Designing a minibinder against bacterial ribonuclease P protein

The target is the protein component of bacterial ribonuclease P, the enzyme that trims the 5′ leader from precursor tRNA.

Target sequence: MIGIKVKGSFRFTKKQRITYPQDFRRVMKLGRRLSSQNFVLFLKRNDHLFHRLGVVIKKEIGPATFRNRMKRYLREFFRLHRHQIKGSYDIILMVKKGCSINRYQEAEEELKKLFVI

Starting binder, 94 residues: DDIDAEARAILASDDPAEIEDGLRSLARRYARRERRDPPEGSVSIAIDALASKDFDENDEGSLNAFIALFDFLDAAGVDDEHLERLRRAGIDLA

Folding the sequences together gives this model.
Amino acid sequence: MIGIKVKGSFRFTKKQRITYPQDFRRVMKLGRRLSSQNFVLFLKRNDHLFHRLGVVIKKEIGPATFRNRMKRYLREFFRLHRHQIKGSYDIILMVKKGCSINRYQEAEEELKKLFVI
Amino acid sequence: DDIDAEARAILASDDPAEIEDGLRSLARRYARRERRDPPEGSVSIAIDALASKDFDENDEGSLNAFIALFDFLDAAGVDDEHLERLRRAGIDLA
């Protein structure tokens, strides 16, 4: 019984991160834009054969504790649900001013609707 | 003239379309000149604007102005120190 399969399906690795302004620009400028109550989603097909995530959480959104919690929610959602998103995309999630999310489940429910999953 | 003063004037506008057009004009000027060193003041101004300027995420014009800041940063060129400042400013580059 051979077949050690490296299970990366739920791991959020460095390769899965959008890190440079040029990549953010390309996705936000050329990608599809969708919106919900608390989020803006930018979505652009890539050639990496895996999804990548970038997050925009400006200081005006709230104190550092809130912003860090929102970052964890968005990363957790991506880690758990990216396999339900068909294709291979660079994905940017922007948190809107006045964001009312207090629990992961609230973020998850809204994001599932936004991604239609 | 003083590109930093020009960037500040553009970002002081209350009209998102003026901000977008101005920043794209500045970005094209950088692209044409093939600069070796980024203009540190202008990069700092753009990073601060990304962190603190109130862009209405529900308004398409405001989002376009916000995206134009990334056009500017791309044209001006950023290094690892600039990337760290973006992160500290609350732009979480994941």
């Amino acid at each position: 019984m051979i077949g050690i399969k490296v299970k990366g399906s739920f791991r959020f690795t460095k390769k899965q991160r959008i890190t440079y302004p040029q990549d953010f620009r390309r996705v936000m400028k050329l990608g599809r834009r969708l919106s919900s109550q608390n989020f803006v989603l930018f979505l652009k097909r890539n050639d990496h054969l895996f999804h990548r995530l970038g997050v925009v959480i400006k200081k005006e959104i709230g104190p550092a504790t809130f912003r860090n919690r929102m970052k964890r929610y968005l990363r957790e959602f991506f880690r758990l649900h990216r396999h339900q998103i068909k294709g291979s995309y660079d994905i940017i999630l922007m948190v809107k001013k006045g964001c009312s999310i207090n629990r992961y489940q609230e973020a998850e429910e809204e994001l599932k609707k936004l991604f239609v999953i | 003239d003083d590109i930093d003063a020009e960037a500040r004037a553009i970002l002081a506008s209350d009209d998102p379309a003026e901000i977008e057009d101005g920043l794209r004009s500045l970005a094209r000027r950088y692209a044409r000149r093939e600069r070796r060193d980024p203009p540190e003041g202008s990069v700092s101004i753009a990073i601060d604007a990304l962190a603190s300027k109130d862009f209405d995420e529900n308004d398409e014009g405001s989002l376009n102005a916000f995206i134009a800041l990334f056009d500017f940063l791309d044209a001006a060129g950023v290094d690892d120190e600039h990337l760290e400042r973006l992160r500290r400013a609350g732009i979480d580059l994941a």

The site on the target spans a helix carrying P21, F24, R25 and M28, strands carrying R33, V55, V56 and M94, and surroundings rich in lysine and arginine. All structures and outcomes here come from computation, and no affinity has been measured. Substitutions are always in the binder, and each mutant is built on and compared with the running best, initially the starting design.

1. D74E lengthens an acid in binder helix 4 that lies against target Q22 and forms a salt bridge with R25. Computed binding is essentially unchanged, so the starting design stays. Glutamate keeps both interactions, suggesting that either length of side chain can reach.

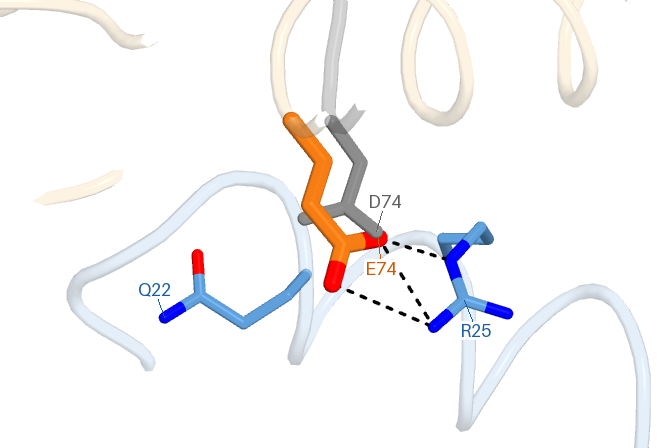
D74E beside target Q22 and R25, with the old side chain gray, the new one orange and target residues blue. The close-ups each come from a single predicted structure, whose polar contacts are dashed; the discussion ignores those that don't recur across predictions.

2. A51H+D74N alters an alanine that grazes target K58, K59 and E60, along with the acid paired with target R25. Predicted affinity is lower, and the pair is dropped. No reliable pose emerges. Histidine may crowd the target, or neutralizing the acid may cost its salt bridge; the two cannot be separated here.

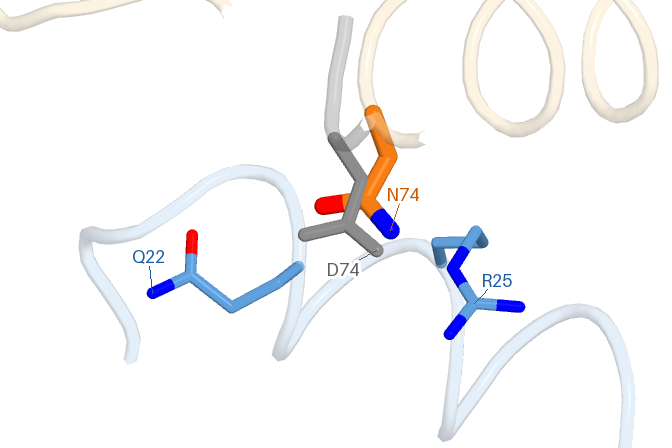
D74N with target Q22 and R25.

3. In L50E+I91K+A94G, the old leucine brushes target K58, the isoleucine lightly meets target V55 through K58, and the alanine rests on target R17 and L53 while its backbone bonds to R75. Computed binding goes down sharply, and the mutant is discarded. The complex cannot be modelled with confidence. Charging two hydrophobic positions could disturb the binder's fold or its docking, and glycine could loosen its tail.

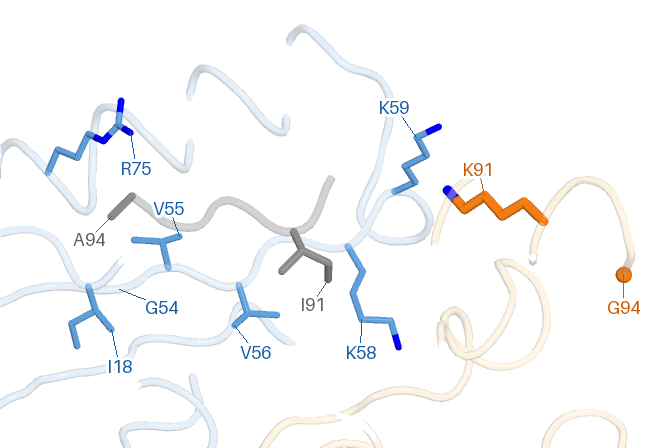
A94G and I91K laid onto the earlier design's pose, near target V55, V56, K58 and R75.

4. N64F+F66L+I67D reworks binder helix 4, where N64 just reaches target R33, F66 sits on target M28, V56 and M94, and I67 also touches M28. The combination is expected to reduce affinity greatly and is rejected. With no trustworthy pose, I can only suspect that the smaller leucine and short, charged aspartate cover this hydrophobic patch poorly.

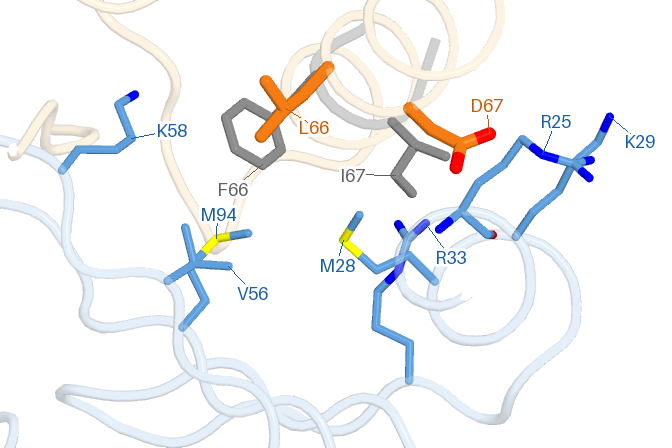
F66L and I67D laid onto the earlier design's pose, near target M28, V56 and M94.

5. F55A+D71N trims a loop phenylalanine that skims target K58 and E60, and neutralizes an aspartate paired with target R25. Predicted affinity holds about level, and the running best stands. Binder A55 now touches target M94, while N71 hydrogen-bonds to target R25 and lies against it. Neither the ring nor this particular charge appears essential, though other contacts shift and may compensate.

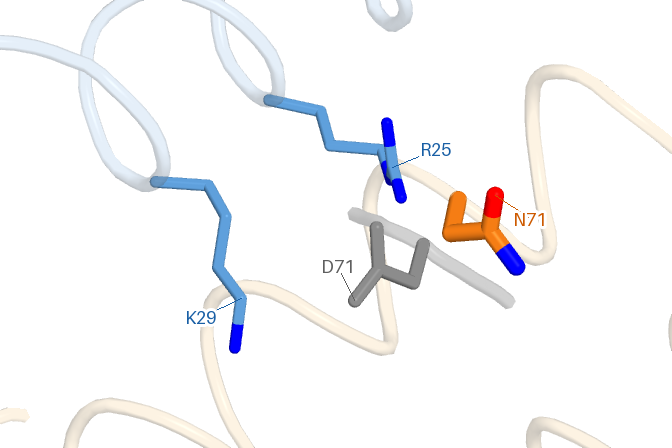
D71N with target R25 and K29.

6. A51G+L93Y removes the methyl group near target K58, K59 and E60, and replaces a tail leucine resting on target T19 and F24. Computed binding goes up markedly, making this the running best. Binder G51 forms backbone hydrogen bonds with the backbone of target K59 and E60, and binder A89 gains one with K59. Y93 lies against target R17 and T19, its backbone bonding to R75. Glycine plausibly lets the main chains approach more closely, but either substitution could be responsible.

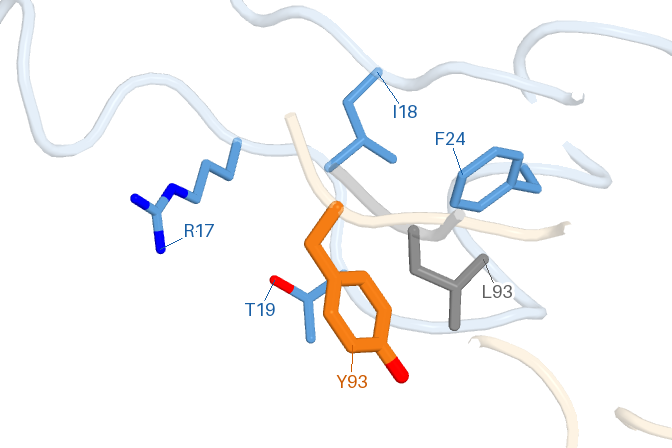
L93Y among target R17, I18, T19 and F24.

7. K53M+E57D changes a lysine at the fringe of target K58 and E60, and shortens a glutamate that pairs with target K58, lies across M94 and K96, and bonds to the K97 backbone. This is predicted to impair binding and is not kept. The M53 backbone bonds to target K58, while D57 turns to target S35, V40 and K96. Binder N58 loses its hold on K96, so the shorter acid may be displacing a useful neighbor.

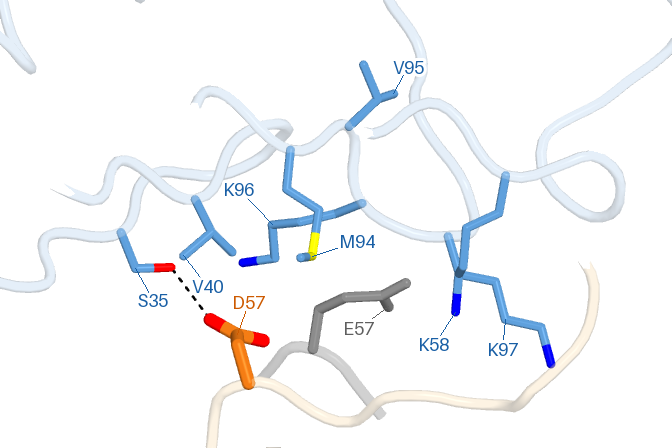
E57D with target S35, V40, K58, M94, K96 and K97.

8. Next comes D71Y+D74E+R88E. At this stage binder D71 pairs with target R25 and K29, D74 touches only target Q22, and R88 hovers near target K59 and R67. Predicted affinity is higher, and all three are carried forward. Y71 lies against target R25, E74 supplies a salt bridge to that arginine, and E88 hardly contacts the target. The ring and acid may share R25 well, and exchanging arginine for glutamate should suit a basic surface, but no single substitution can claim the gain.

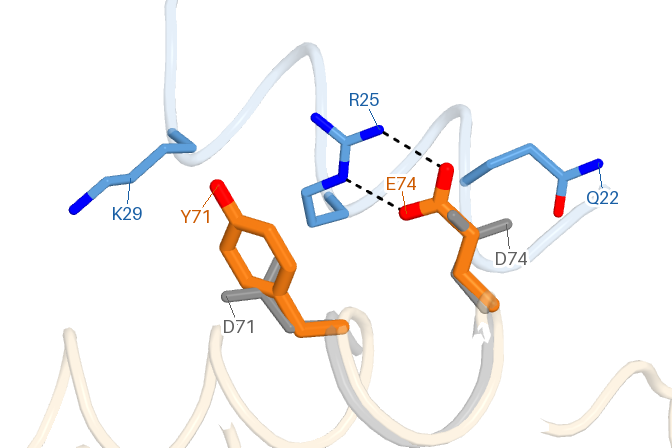
D74E and D71Y with target Q22, R25 and K29.

9. Y93L restores the original leucine in place of a tyrosine that rests on target R17 and bonds through its backbone to R75. Computed binding goes down, so tyrosine stays. The leucine finds no consistent partner, suggesting that the tail loses an anchor in this context.

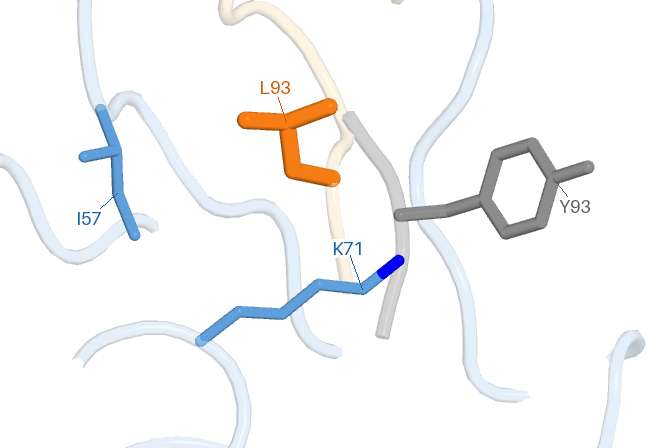
Y93L with the old binder laid onto the new pose, showing target I57 and K71.

10. P39I+Y93L makes the same exchange beside target R17 and also replaces a loop proline with no persistent target contact. Together they are predicted to improve binding and become the running best. Now binder L93 settles on target Y20 and F24, and binder D92 gains contacts with target K71 and R75. Since Y93L alone lowered predicted affinity, P39I makes the difference in this pairing. I39 has no steady contact either, so its effect is presumably indirect, perhaps through the binder's conformation.

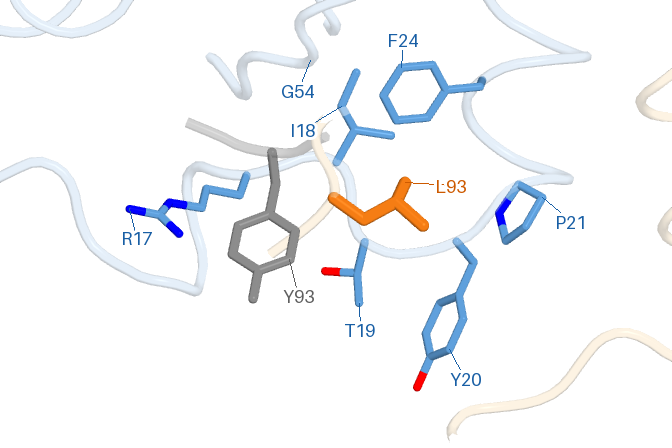
Y93L among target R17, T19, Y20, P21 and F24.

11. D92W+A94Q enlarges two tail residues. The aspartate pairs with target K71 and R75 and bonds backbone to backbone with V55, while the alanine touches target R17. Predicted affinity is lower, and the mutant is set aside. W92 keeps the backbone bond and still lies against K71, and Q94 adds a backbone bond to R17. The salt bridges vanish, however, which may matter more than added bulk among these basic residues.

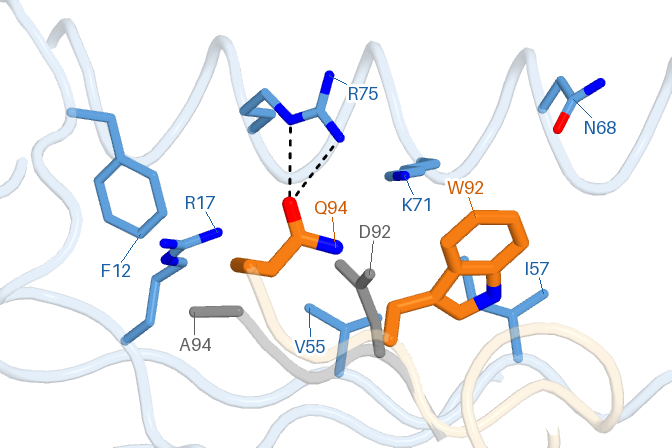
D92W and A94Q with target R17, V55, K71 and R75.

12. Y71W+D80H enlarges the ring on target R25 and replaces an acid at the edge of target Y20. The pair is expected to reduce affinity and goes no further. Tryptophan still lies on R25, and histidine makes no lasting contact. These contacts do not explain the decline, though the binder does give up a negative charge.

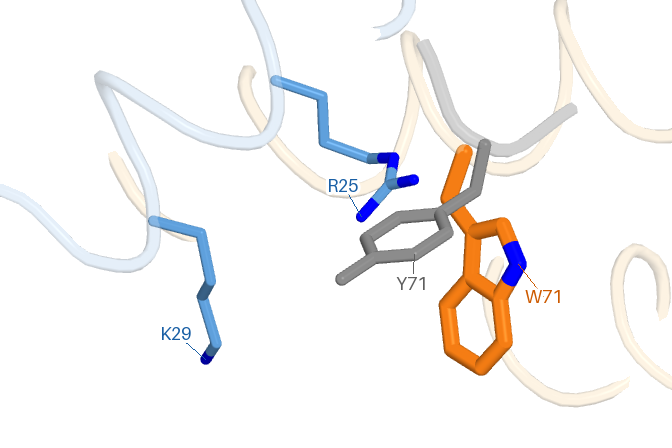
Y71W with target R25 and K29.

13. L73A shortens a helix 4 leucine that currently has no regular target contact. Computed binding goes down, and leucine is retained. Alanine does touch target P21, but binder E57 loses its salt bridge with target K58 and binder D92 no longer packs against target K71. Such scattered changes suggest that leucine supports the binder's shape.

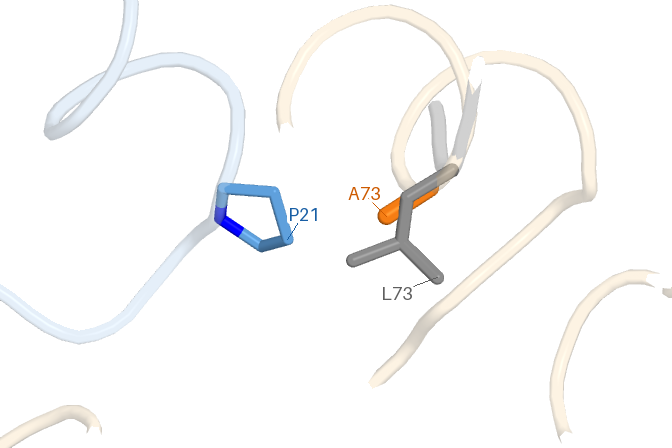
L73A beside target P21.

14. I67E puts an acid in place of an isoleucine lying on target M28 and K29. It is expected to enhance affinity and joins the running best. Glutamate keeps those contacts and adds packing and a salt bridge with target R25. Its methylenes can apparently cover the methionine while its carboxylate reaches the arginine. The aspartate in mutant 4 has less reach, though it came with other substitutions.

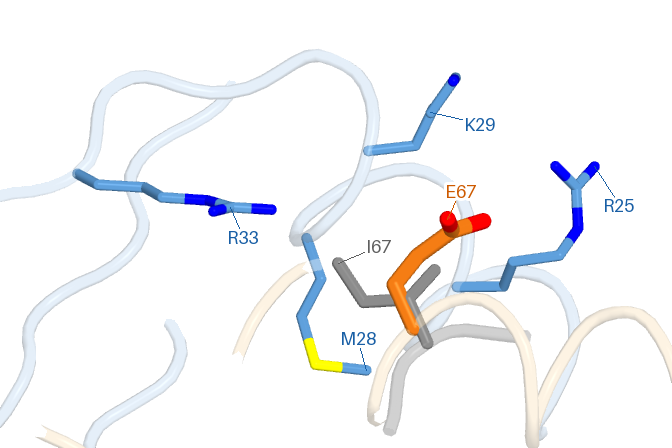
I67E with target R25, M28, K29 and R33.

15. L83N makes a polar residue of a helix 5 leucine that touches target P21. Computed binding scarcely moves, and the running best is unchanged. Asparagine gives up the contact, which therefore seems peripheral; binder F70, L86 and L93 also cover that proline in the running best.

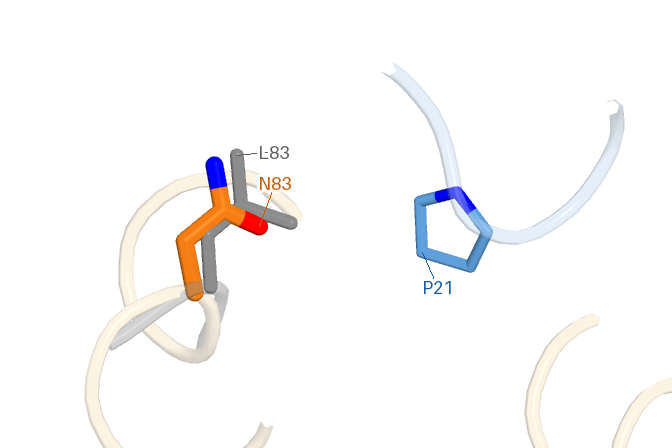
L83N beside target P21.

16. I39S+N58D+N64S changes the loop isoleucine away from the interface, an asparagine that bonds to and lies against target K96, and another that bonds to target R33. Predicted affinity is much lower, and none is kept. D58 forms a salt bridge with K96, neither serine holds the target, and binder E67 loses its bridge to target R25. The new charge pair evidently cannot rescue this combination, and the blame cannot be divided.

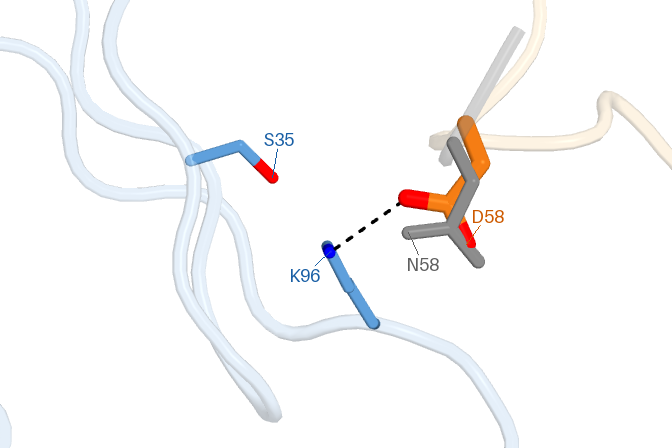
N58D with target S35 and K96.

17. D54E+F66Y+F70R lengthens an acid paired with target K97 and alters two phenylalanines: F66 on target M28, V56, K58 and M94, and F70 on target P21, F24, R25 and M28. The set is predicted to impair binding severely and is rejected. No dependable pose is found. Burying a hydroxyl and bringing arginine into a hydrophobic patch beside target R25 are both plausible costs.

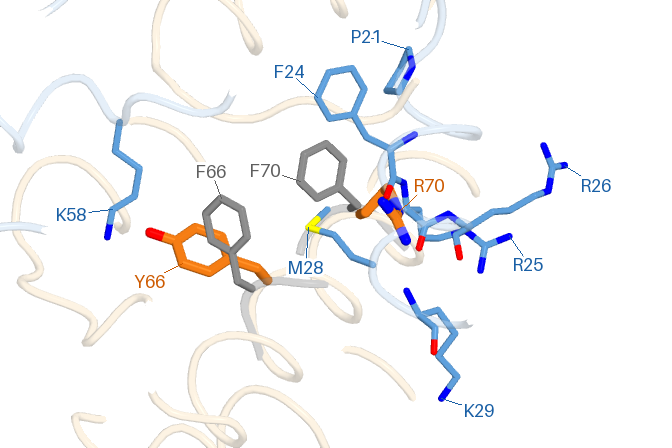
F66Y and F70R laid onto the earlier design's pose, near target P21, F24, R25 and M28.

18. N58V changes only the asparagine that lies against target K96 and hydrogen-bonds to it. Computed binding goes down steeply, so asparagine stays. Valine preserves the packing but cannot make that bond, and backbone bonds from binder F55 to target K58 and binder A89 to target K59 also disappear. Asparagine probably contributes both a polar contact and a loop geometry that branched valine cannot reproduce.

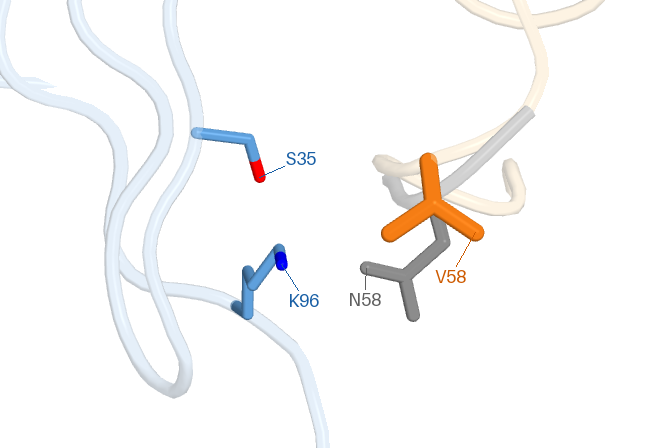
N58V with target S35 and K96.

19. E57F+A89F replaces the glutamate spanning target K58, M94, K96 and K97, and an alanine whose backbone bonds to that of target K59. A large drop in affinity is predicted, and the mutant is dropped. F57 lies on target V56, K58 and M94, and F89 on K59, but the old polar contacts are gone, as are the backbone bonds of binder G51. The rings may be holding the main chains apart.

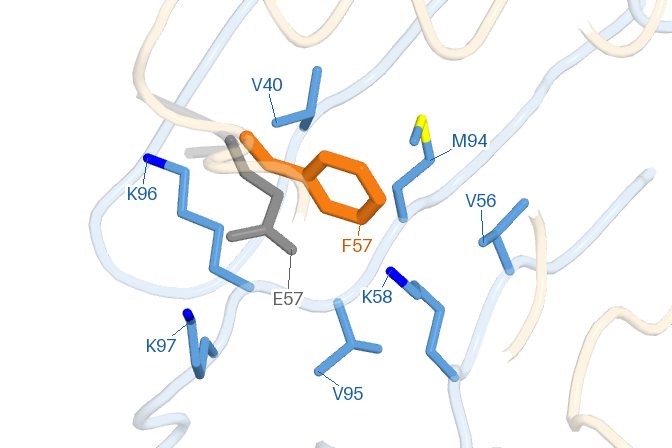
E57F with target V56, K58, M94, K96 and K97.

The overall best is mutant 14, which carries P39I+A51G+I67E+D71Y+D74E+R88E, with position 93 back to leucine. Its interface is confidently modelled, and its predicted affinity is far higher than that of the start.

Final binder: DDIDAEARAILASDDPAEIEDGLRSLARRYARRERRDPIEGSVSIAIDALGSKDFDENDEGSLNAFEALFYFLEAAGVDDEHLERLREAGIDLA

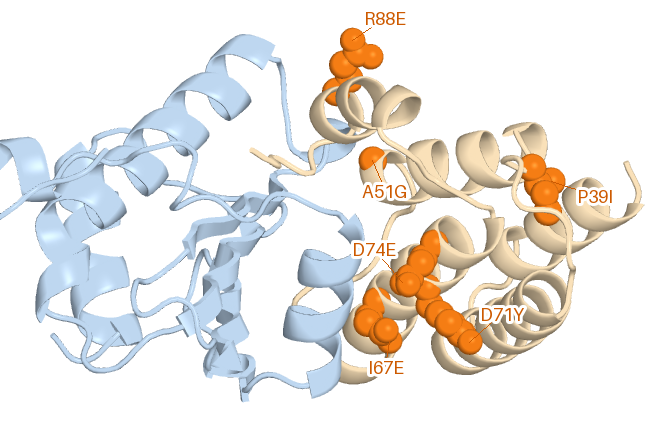
The whole final complex, with the target pale blue, the binder pale orange and side chains that differ from the start as orange spheres.

The predictions favor a hydrophobic center with an acidic and polar rim. Binder F66 and F70, helped by L63, cover target F24, M28, V56 and M94, although the phenylalanines were only changed alongside other residues. Around target R25, the models favor long acids at binder 67 and 74 with tyrosine at 71; the evidence is cleanest for E67. Near target K58 and K96, they favor glutamate at binder 57 and especially asparagine at 58.

Close backbone pairing accompanies the best predictions, with small residues at binder 51 and 89 against target K59, and binder G90 and D92 along target I57 and V55. The tail is best modelled with an acid at 92 for target R17 and R75, and with leucine at 93 provided I39 is present. Binder L73 matters without steady contact, whereas position 83 tolerates asparagine.

The predictions argue against bulk where the backbones meet, positive charge in the hydrophobic center, shrinking the supporting leucine at 73, and trading the polar contacts at binder 57, 58 and 92 for hydrophobic packing.